# Changing a nanobody against rat RWD domain-containing protein 3

The target was the RWD domain of rat RWD domain-containing protein 3. The site spanned helices near both ends of the domain, a strand and neighbouring loops.

Target sequence: QELSALAAIFCGPHEWEMLSCSETDGAVFRIHTTAEGLAGEDVPLELAFHLPAGYPSCLPGISVNSERLTRAQCVTVKEKLLGEARRLLSEPMVHELVLWTQQNLRHI

Starting nanobody: QLQLVESGGGLVQAGGSLRLSCTASGSARVMGWFRQGPGKEREFVAVINVENGVPYYVDSVKGRFTISRDNAKNTLYLQMNSLKSEDTAVYYCAAKGEETTRFAYWGKGTRVTVSS

Folding the sequences together gives this model.
Amino acid sequence: QELSALAAIFCGPHEWEMLSCSETDGAVFRIHTTAEGLAGEDVPLELAFHLPAGYPSCLPGISVNSERLTRAQCVTVKEKLLGEARRLLSEPMVHELVLWTQQNLRHI
Amino acid sequence: QLQLVESGGGLVQAGGSLRLSCTASGSARVMGWFRQGPGKEREFVAVINVENGVPYYVDSVKGRFTISRDNAKNTLYLQMNSLKSEDTAVYYCAAKGEETTRFAYWGKGTRVTVSS
């Protein structure tokens, strides 16, 4: 299952945080990670996901937070991630969304 | 610093199999394979948690590719079966080290060519 794989992949201290999981309401969790910045530096990110019961046939809920980004930048990253999620519909997508963010933040 | 060296690439006919290897010089928490096909961006293929062996695959390779590890040899494998022409790419071994949260360490790649 995608959730157990994600927990195994994001296995460093404090990387994975399950918030809730049920058959009717889906899953809510956070992934605490870093992305590559313009100068190659580590930019801390918190990506929160809501996978509703119809996921992956419907879009996940996505929240982006970082002490290194403005509110406007976080909104921009969220919008780009939702665009990627639309392209990835019908398949489990969270790992690819996290990888995309890590690799592409410096371009946003 | 973690060094990764891939081997095992080559030319194979569609439907065939290859096994890639990647030897690591040090400790990693997560290891994986990425690939870059002609004119394409590098894409995720498979990853594995080093401690517990839990794998994860991109959907296009599920059932055909198997990622595994020999912990004693510090070596990562990718068994590729039922190869298709779209699997043609340079395959990269990548790793998350003990202190990194993204894939910070990369090998130089090994070329796989699948002929029709």

Numbering is sequential along each chain, not by an antibody scheme. All structures and binding outcomes here were computed, not measured.

## Y56H+R102F

Binder Y56, just past CDR2, touched target A5, I9 and H95. R102 in CDR3 met target A35, E36 and Q102 and salt-bridged D42. The mutant was predicted to bind far less avidly than the start, which remained the working design. No reliable pose emerged, and neither change could be blamed alone.

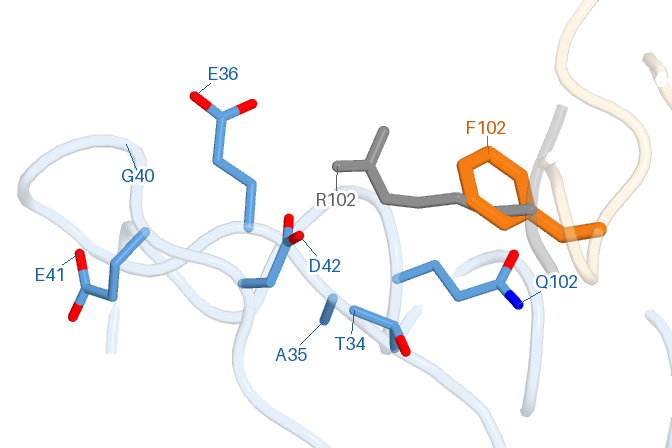
R102F near target E36, D42 and Q102, with the old side chain gray, the new one orange and target residues blue. Dashes in these pictures mark polar contacts in a single prediction; the discussion ignores those that don't recur across predictions.

## V30Y+Y56S

Binder V30, in CDR1, shared target I9 with Y56. This mutant performed far worse in prediction than the working design. It could not be placed confidently; crowding at position 30 or loss of the ring at 56 might have been responsible.

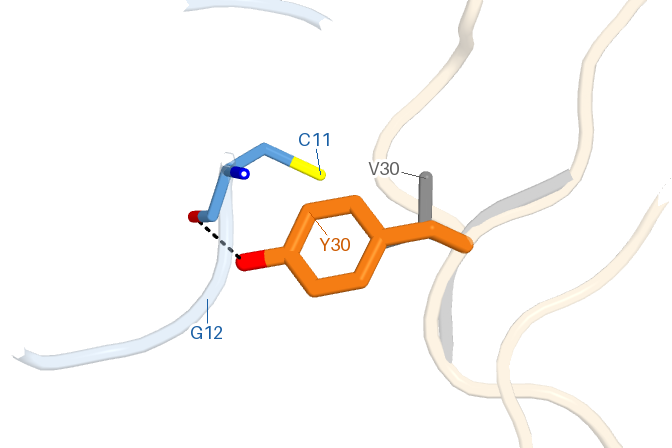
V30Y near target C11 and G12, with the old binder laid onto the new pose.

## T100N+T101S

In CDR3, T100 had no steady contact, while T101 touched target E15 and hydrogen-bonded to T33, T34 and Q102. The changes slightly decreased predicted affinity and were dropped. N100 bonded to target T34 and D42, and S101 held T33 and T34. Losing the bond to target Q102, and some packing elsewhere, may have offset the gains.

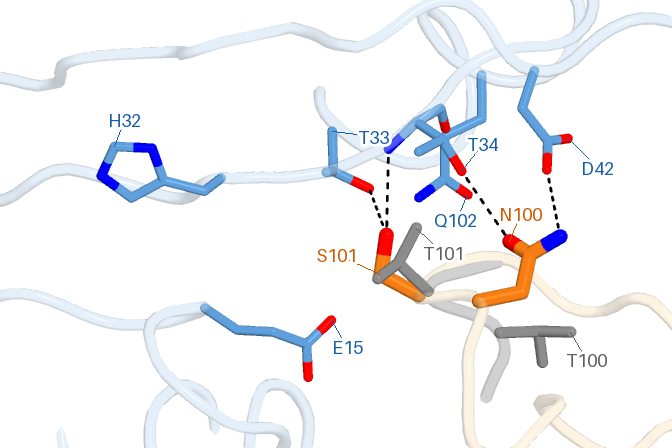
T100N+T101S beside target E15, T33, T34 and D42.

## E99Y+T101Y

Binder E99, also in CDR3, had no steady partner, and T101 lay along the target strand at T33 and T34. Predicted binding improved, and this became the working design. Y101 gave up the strand hydrogen bonds but reached target G12 and bonded to the P13 backbone, while binder R102 gained a salt bridge to target E36. The longer side chain probably helped by spanning strand and loop, although Y99, without steady contacts, could have contributed indirectly.

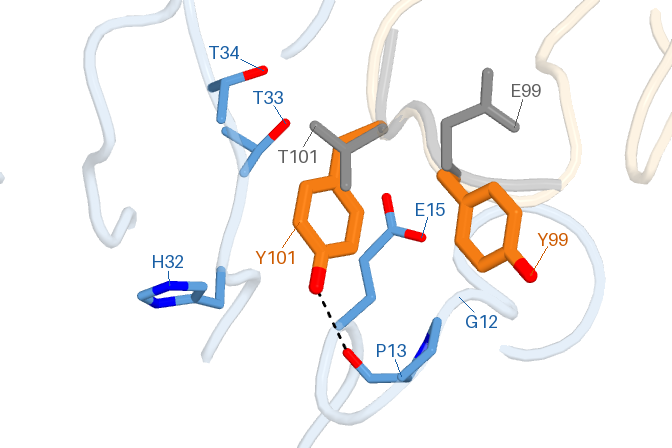
E99Y+T101Y with target G12, P13, E15 and T33.

## E98Y+F103Y

In the same loop, E98 made no lasting contact and F103 rested against target L99. Predicted binding went up, and both changes were carried forward. Y103 still met L99, Y98 found no partner, and binder Y56 regained contact with target I9, while Y101 lost G12. These small shifts did not clearly explain the gain.

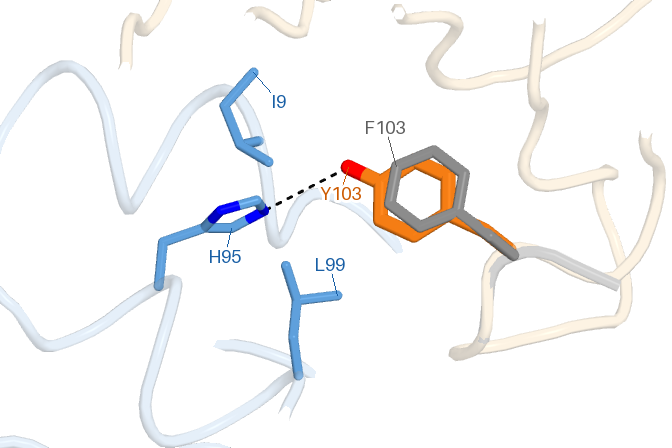
F103Y beside target I9, H95 and L99.

## R29K+N49L

R29 in CDR1 touched target C11 and G12, and N49 in CDR2 hydrogen-bonded to the target A8 backbone. The mutant was expected to bind far less tightly than the working design. It gave no dependable pose. Leucine's side chain cannot make that hydrogen bond, a plausible cause, though R29K may also have mattered.

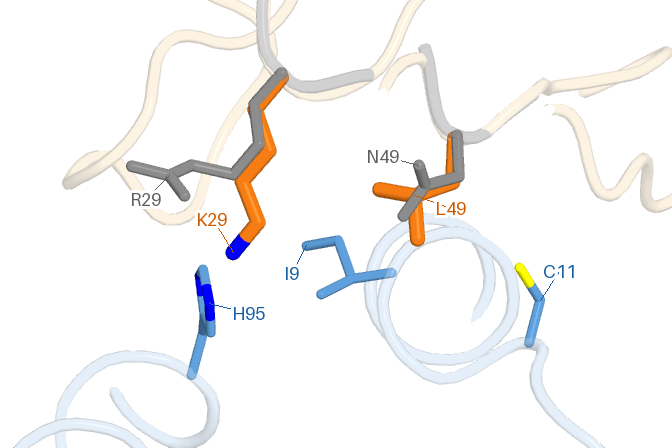
R29K+N49L with target I9, C11 and H95, the old binder laid onto the new pose.

## K96I+R102N

K96, at the base of CDR3, bonded to the target I9 backbone and paired with E15; binder R102 paired with target E36 and D42. The mutant was modelled as binding far less avidly than the working design. Its placement was uncertain, perhaps because both positive charges facing these acidic residues were gone.

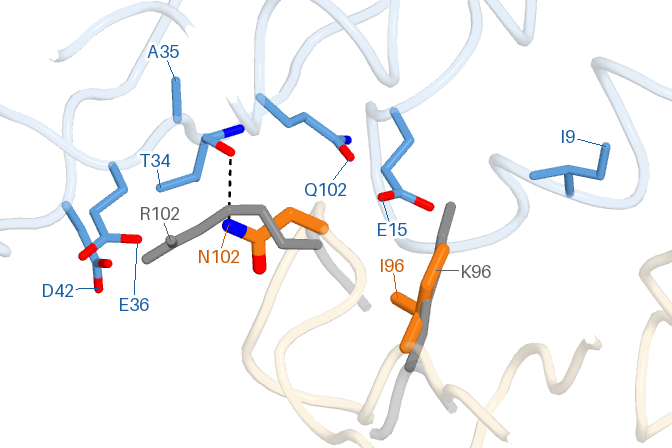
K96I+R102N near target I9, E15, E36 and D42.

## Y101A

Binder Y101 bonded to the target P13 backbone and lay against E15 and T33. In prediction, the alanine mutant fared far worse than the working design. A101 still touched E15 and T33 and kept its main-chain bond to target Q102, but lost P13. This lone change suggested that the tyrosine's bulk and reach mattered.

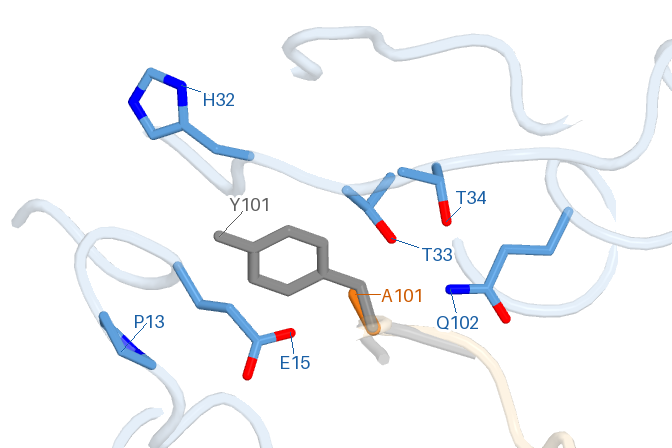
Y101A among target P13, E15, T33 and Q102.

## Y101T+Y103F

Both changes restored starting residues, where binder Y101 had reached target P13 and Y103 had touched L99. Together they greatly decreased computed affinity. T101 bonded to target T34 instead of P13, and F103 kept L99, but binder K96 lost its links to target I9 and E15. The loop had probably shifted, through either change or both.

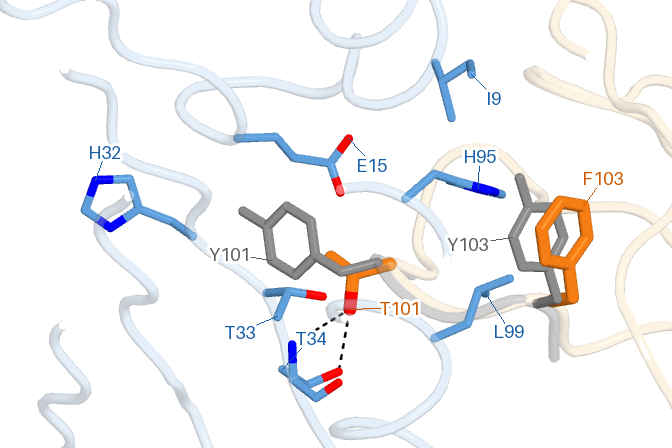
Y101T+Y103F with target E15, T34, H95 and L99.

## N49F

Binder N49 sat against target A8 and bonded to its backbone. Predicted binding was severely impaired, and no convincing pose was found. Like the earlier leucine, phenylalanine put a larger, nonpolar group there, suggesting a need for a compact hydrogen-bonding side chain.

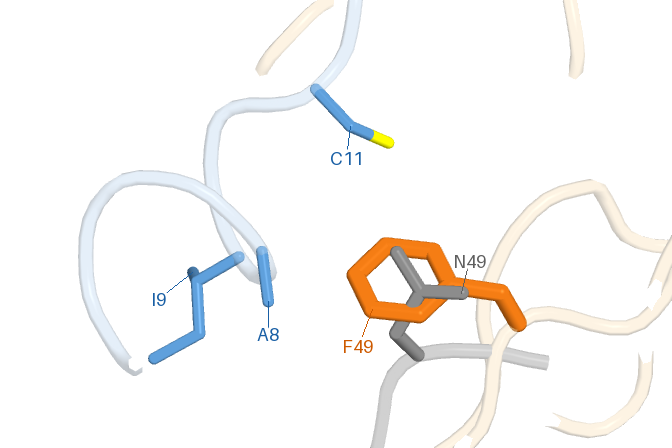
N49F beside target A8, I9 and C11.

## Y103V

Binder Y103 leaned on L99 in the target's C-terminal helix. With valine, computed binding fell far below that of the working design. The complex could not be modelled confidently. Both phenylalanine and tyrosine had reached L99, so valine was probably too short.

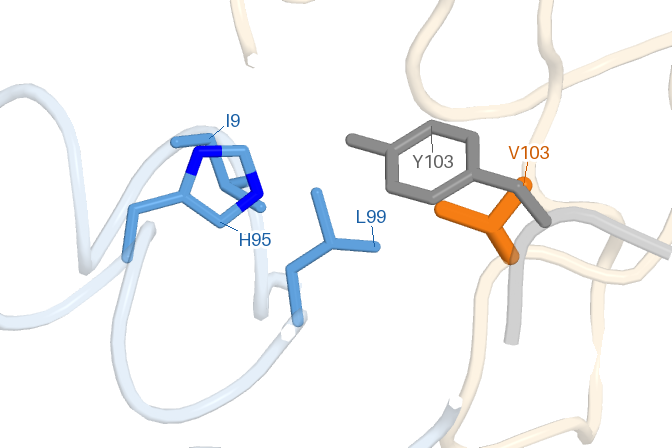
Y103V near target I9, H95 and L99.

## R29F+Y56T

Binder R29 touched target C11 and G12, while Y56 now covered target E2, A5, L6, I9 and H95. The mutant was predicted to bind much less tightly than the working design. F29 kept the loop contacts, but T56 retained only I9. Lost helix coverage seemed the likelier cause, and a new salt bridge from binder K62 to target E91 evidently did not compensate.

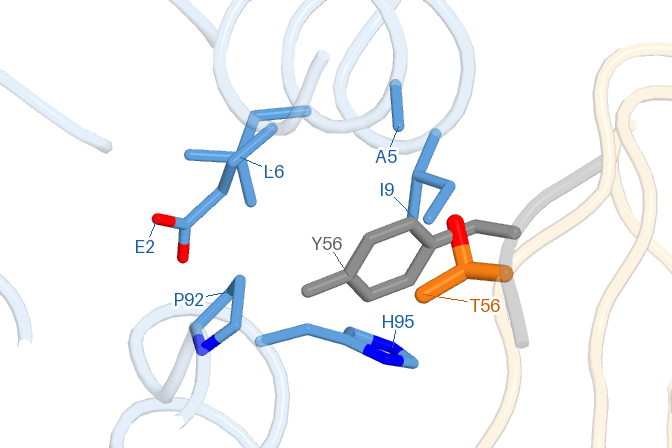
Y56T facing target E2, A5, L6, I9 and H95.

## Y101T+R102Y

Binder Y101 reached the target loop at P13, and R102 salt-bridged target E36 and D42. The mutant was expected to bind far less avidly than the working design. T101 bonded to the target strand, and Y102 touched only Q102. The strand bonds apparently could not replace the loop contact and charge pairing together.

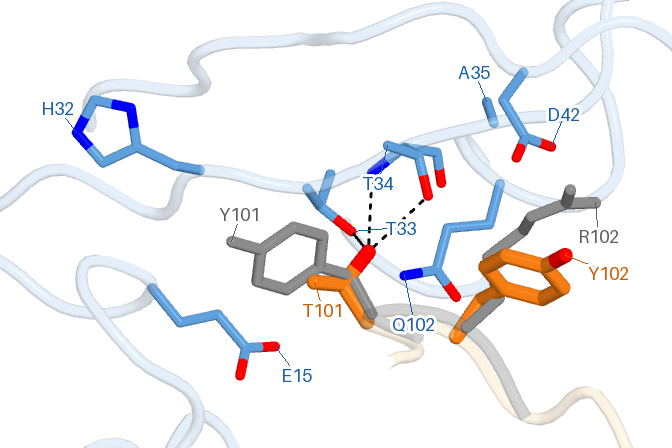
Y101T+R102Y beside target T33, T34, D42 and Q102.

## A104S

A104, near the end of CDR3, had no steady target contact. The mutant performed slightly better in prediction and became the working design. S104 had no partner either, so any effect was probably indirect. Binder T100 gained a bond to target T34, Y101 regained G12, and R102 bonded to the A35 backbone while losing its E36 salt bridge.

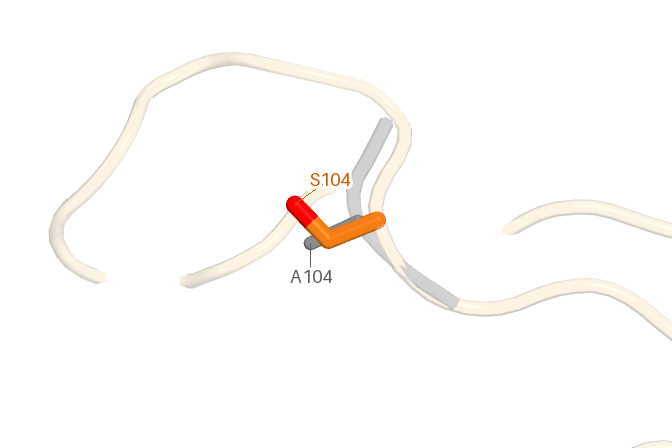
A104S, with no target residue close enough to be drawn.

## V30N+Y101S

Binder V30 touched target I9, and Y101 spanned target G12, P13, E15 and T33. The changes sharply decreased predicted affinity, leaving no trustworthy pose. Shortening position 101 was a likely cause, given the alanine result, and a polar group beside I9 may have added to it.

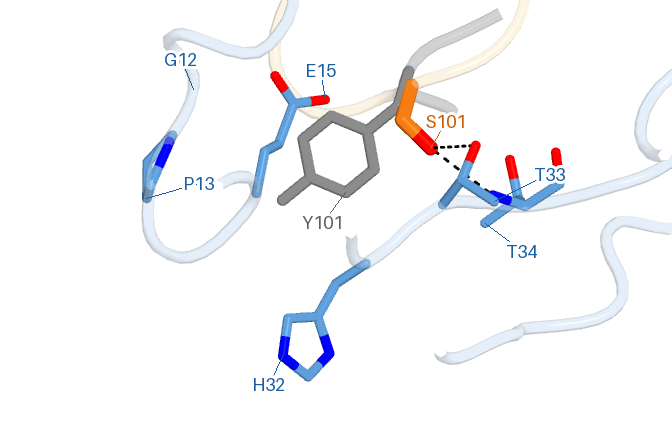
Y101S among target G12, P13, E15 and T33.

## Y101T+R102Y with S104 present

Binder Y101 still reached target G12 and P13, while R102 now bonded to target T34 and A35 and paired with D42. Modelled binding was heavily impaired relative to the working design. T101 returned to the strand, Y102 hydrogen-bonded to D42, and binder K96 lost its salt bridge to target E15. Neutral hydrogen bonds seemed a poor exchange for the charge pairs and loop contacts.

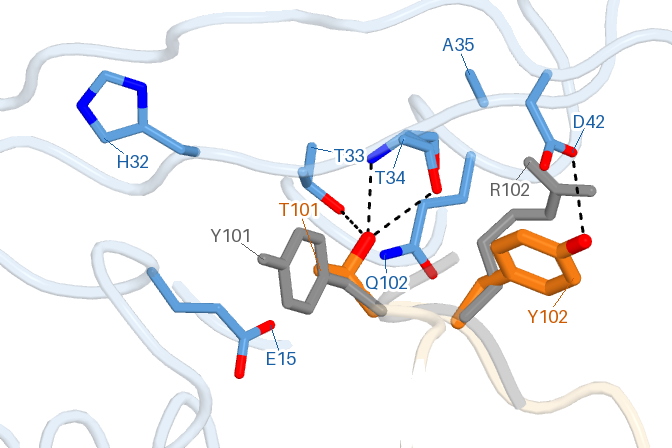
Y101T+R102Y near target E15, T33, T34 and D42.

## What this target wants from a binder

The best design carried E98Y+E99Y+T101Y+F103Y+A104S and was predicted to bind far better than the start, with a confidently modelled interface.

Final sequence: QLQLVESGGGLVQAGGSLRLSCTASGSARVMGWFRQGPGKEREFVAVINVENGVPYYVDSVKGRFTISRDNAKNTLYLQMNSLKSEDTAVYYCAAKGYYTYRYSYWGKGTRVTVSS

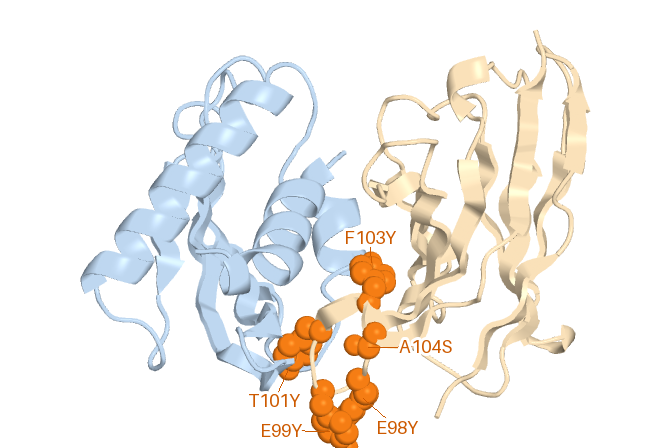
The whole final complex, target pale blue and binder pale orange, with side chains that differ from the start as orange spheres.

The predictions favored hydrophobic and aromatic cover for the target helices. Binder V30, F34, F44, V47, V54 and Y56 supplied it around target A8, I9, H95 and L99. Binder position 103 needed a ring against L99, and its final tyrosine also hydrogen-bonded to H95.

Around that patch, they favored a compact polar side chain at binder 49 for the target A8 backbone, and tyrosine at 101 to span strand and loop. Positive charges at binder 96 and 102 suited target E15 and D42, although neither was changed alone. Binder Y98, Y99 and S104 made no steady contacts, and only S104 had a separately demonstrated, slight predicted benefit.

The clearest things to avoid, in these predictions, were small side chains at binder 101 or 103 and a bulky nonpolar one at 49. Paired changes also argued against replacing Y56 or neutralizing K96 and R102.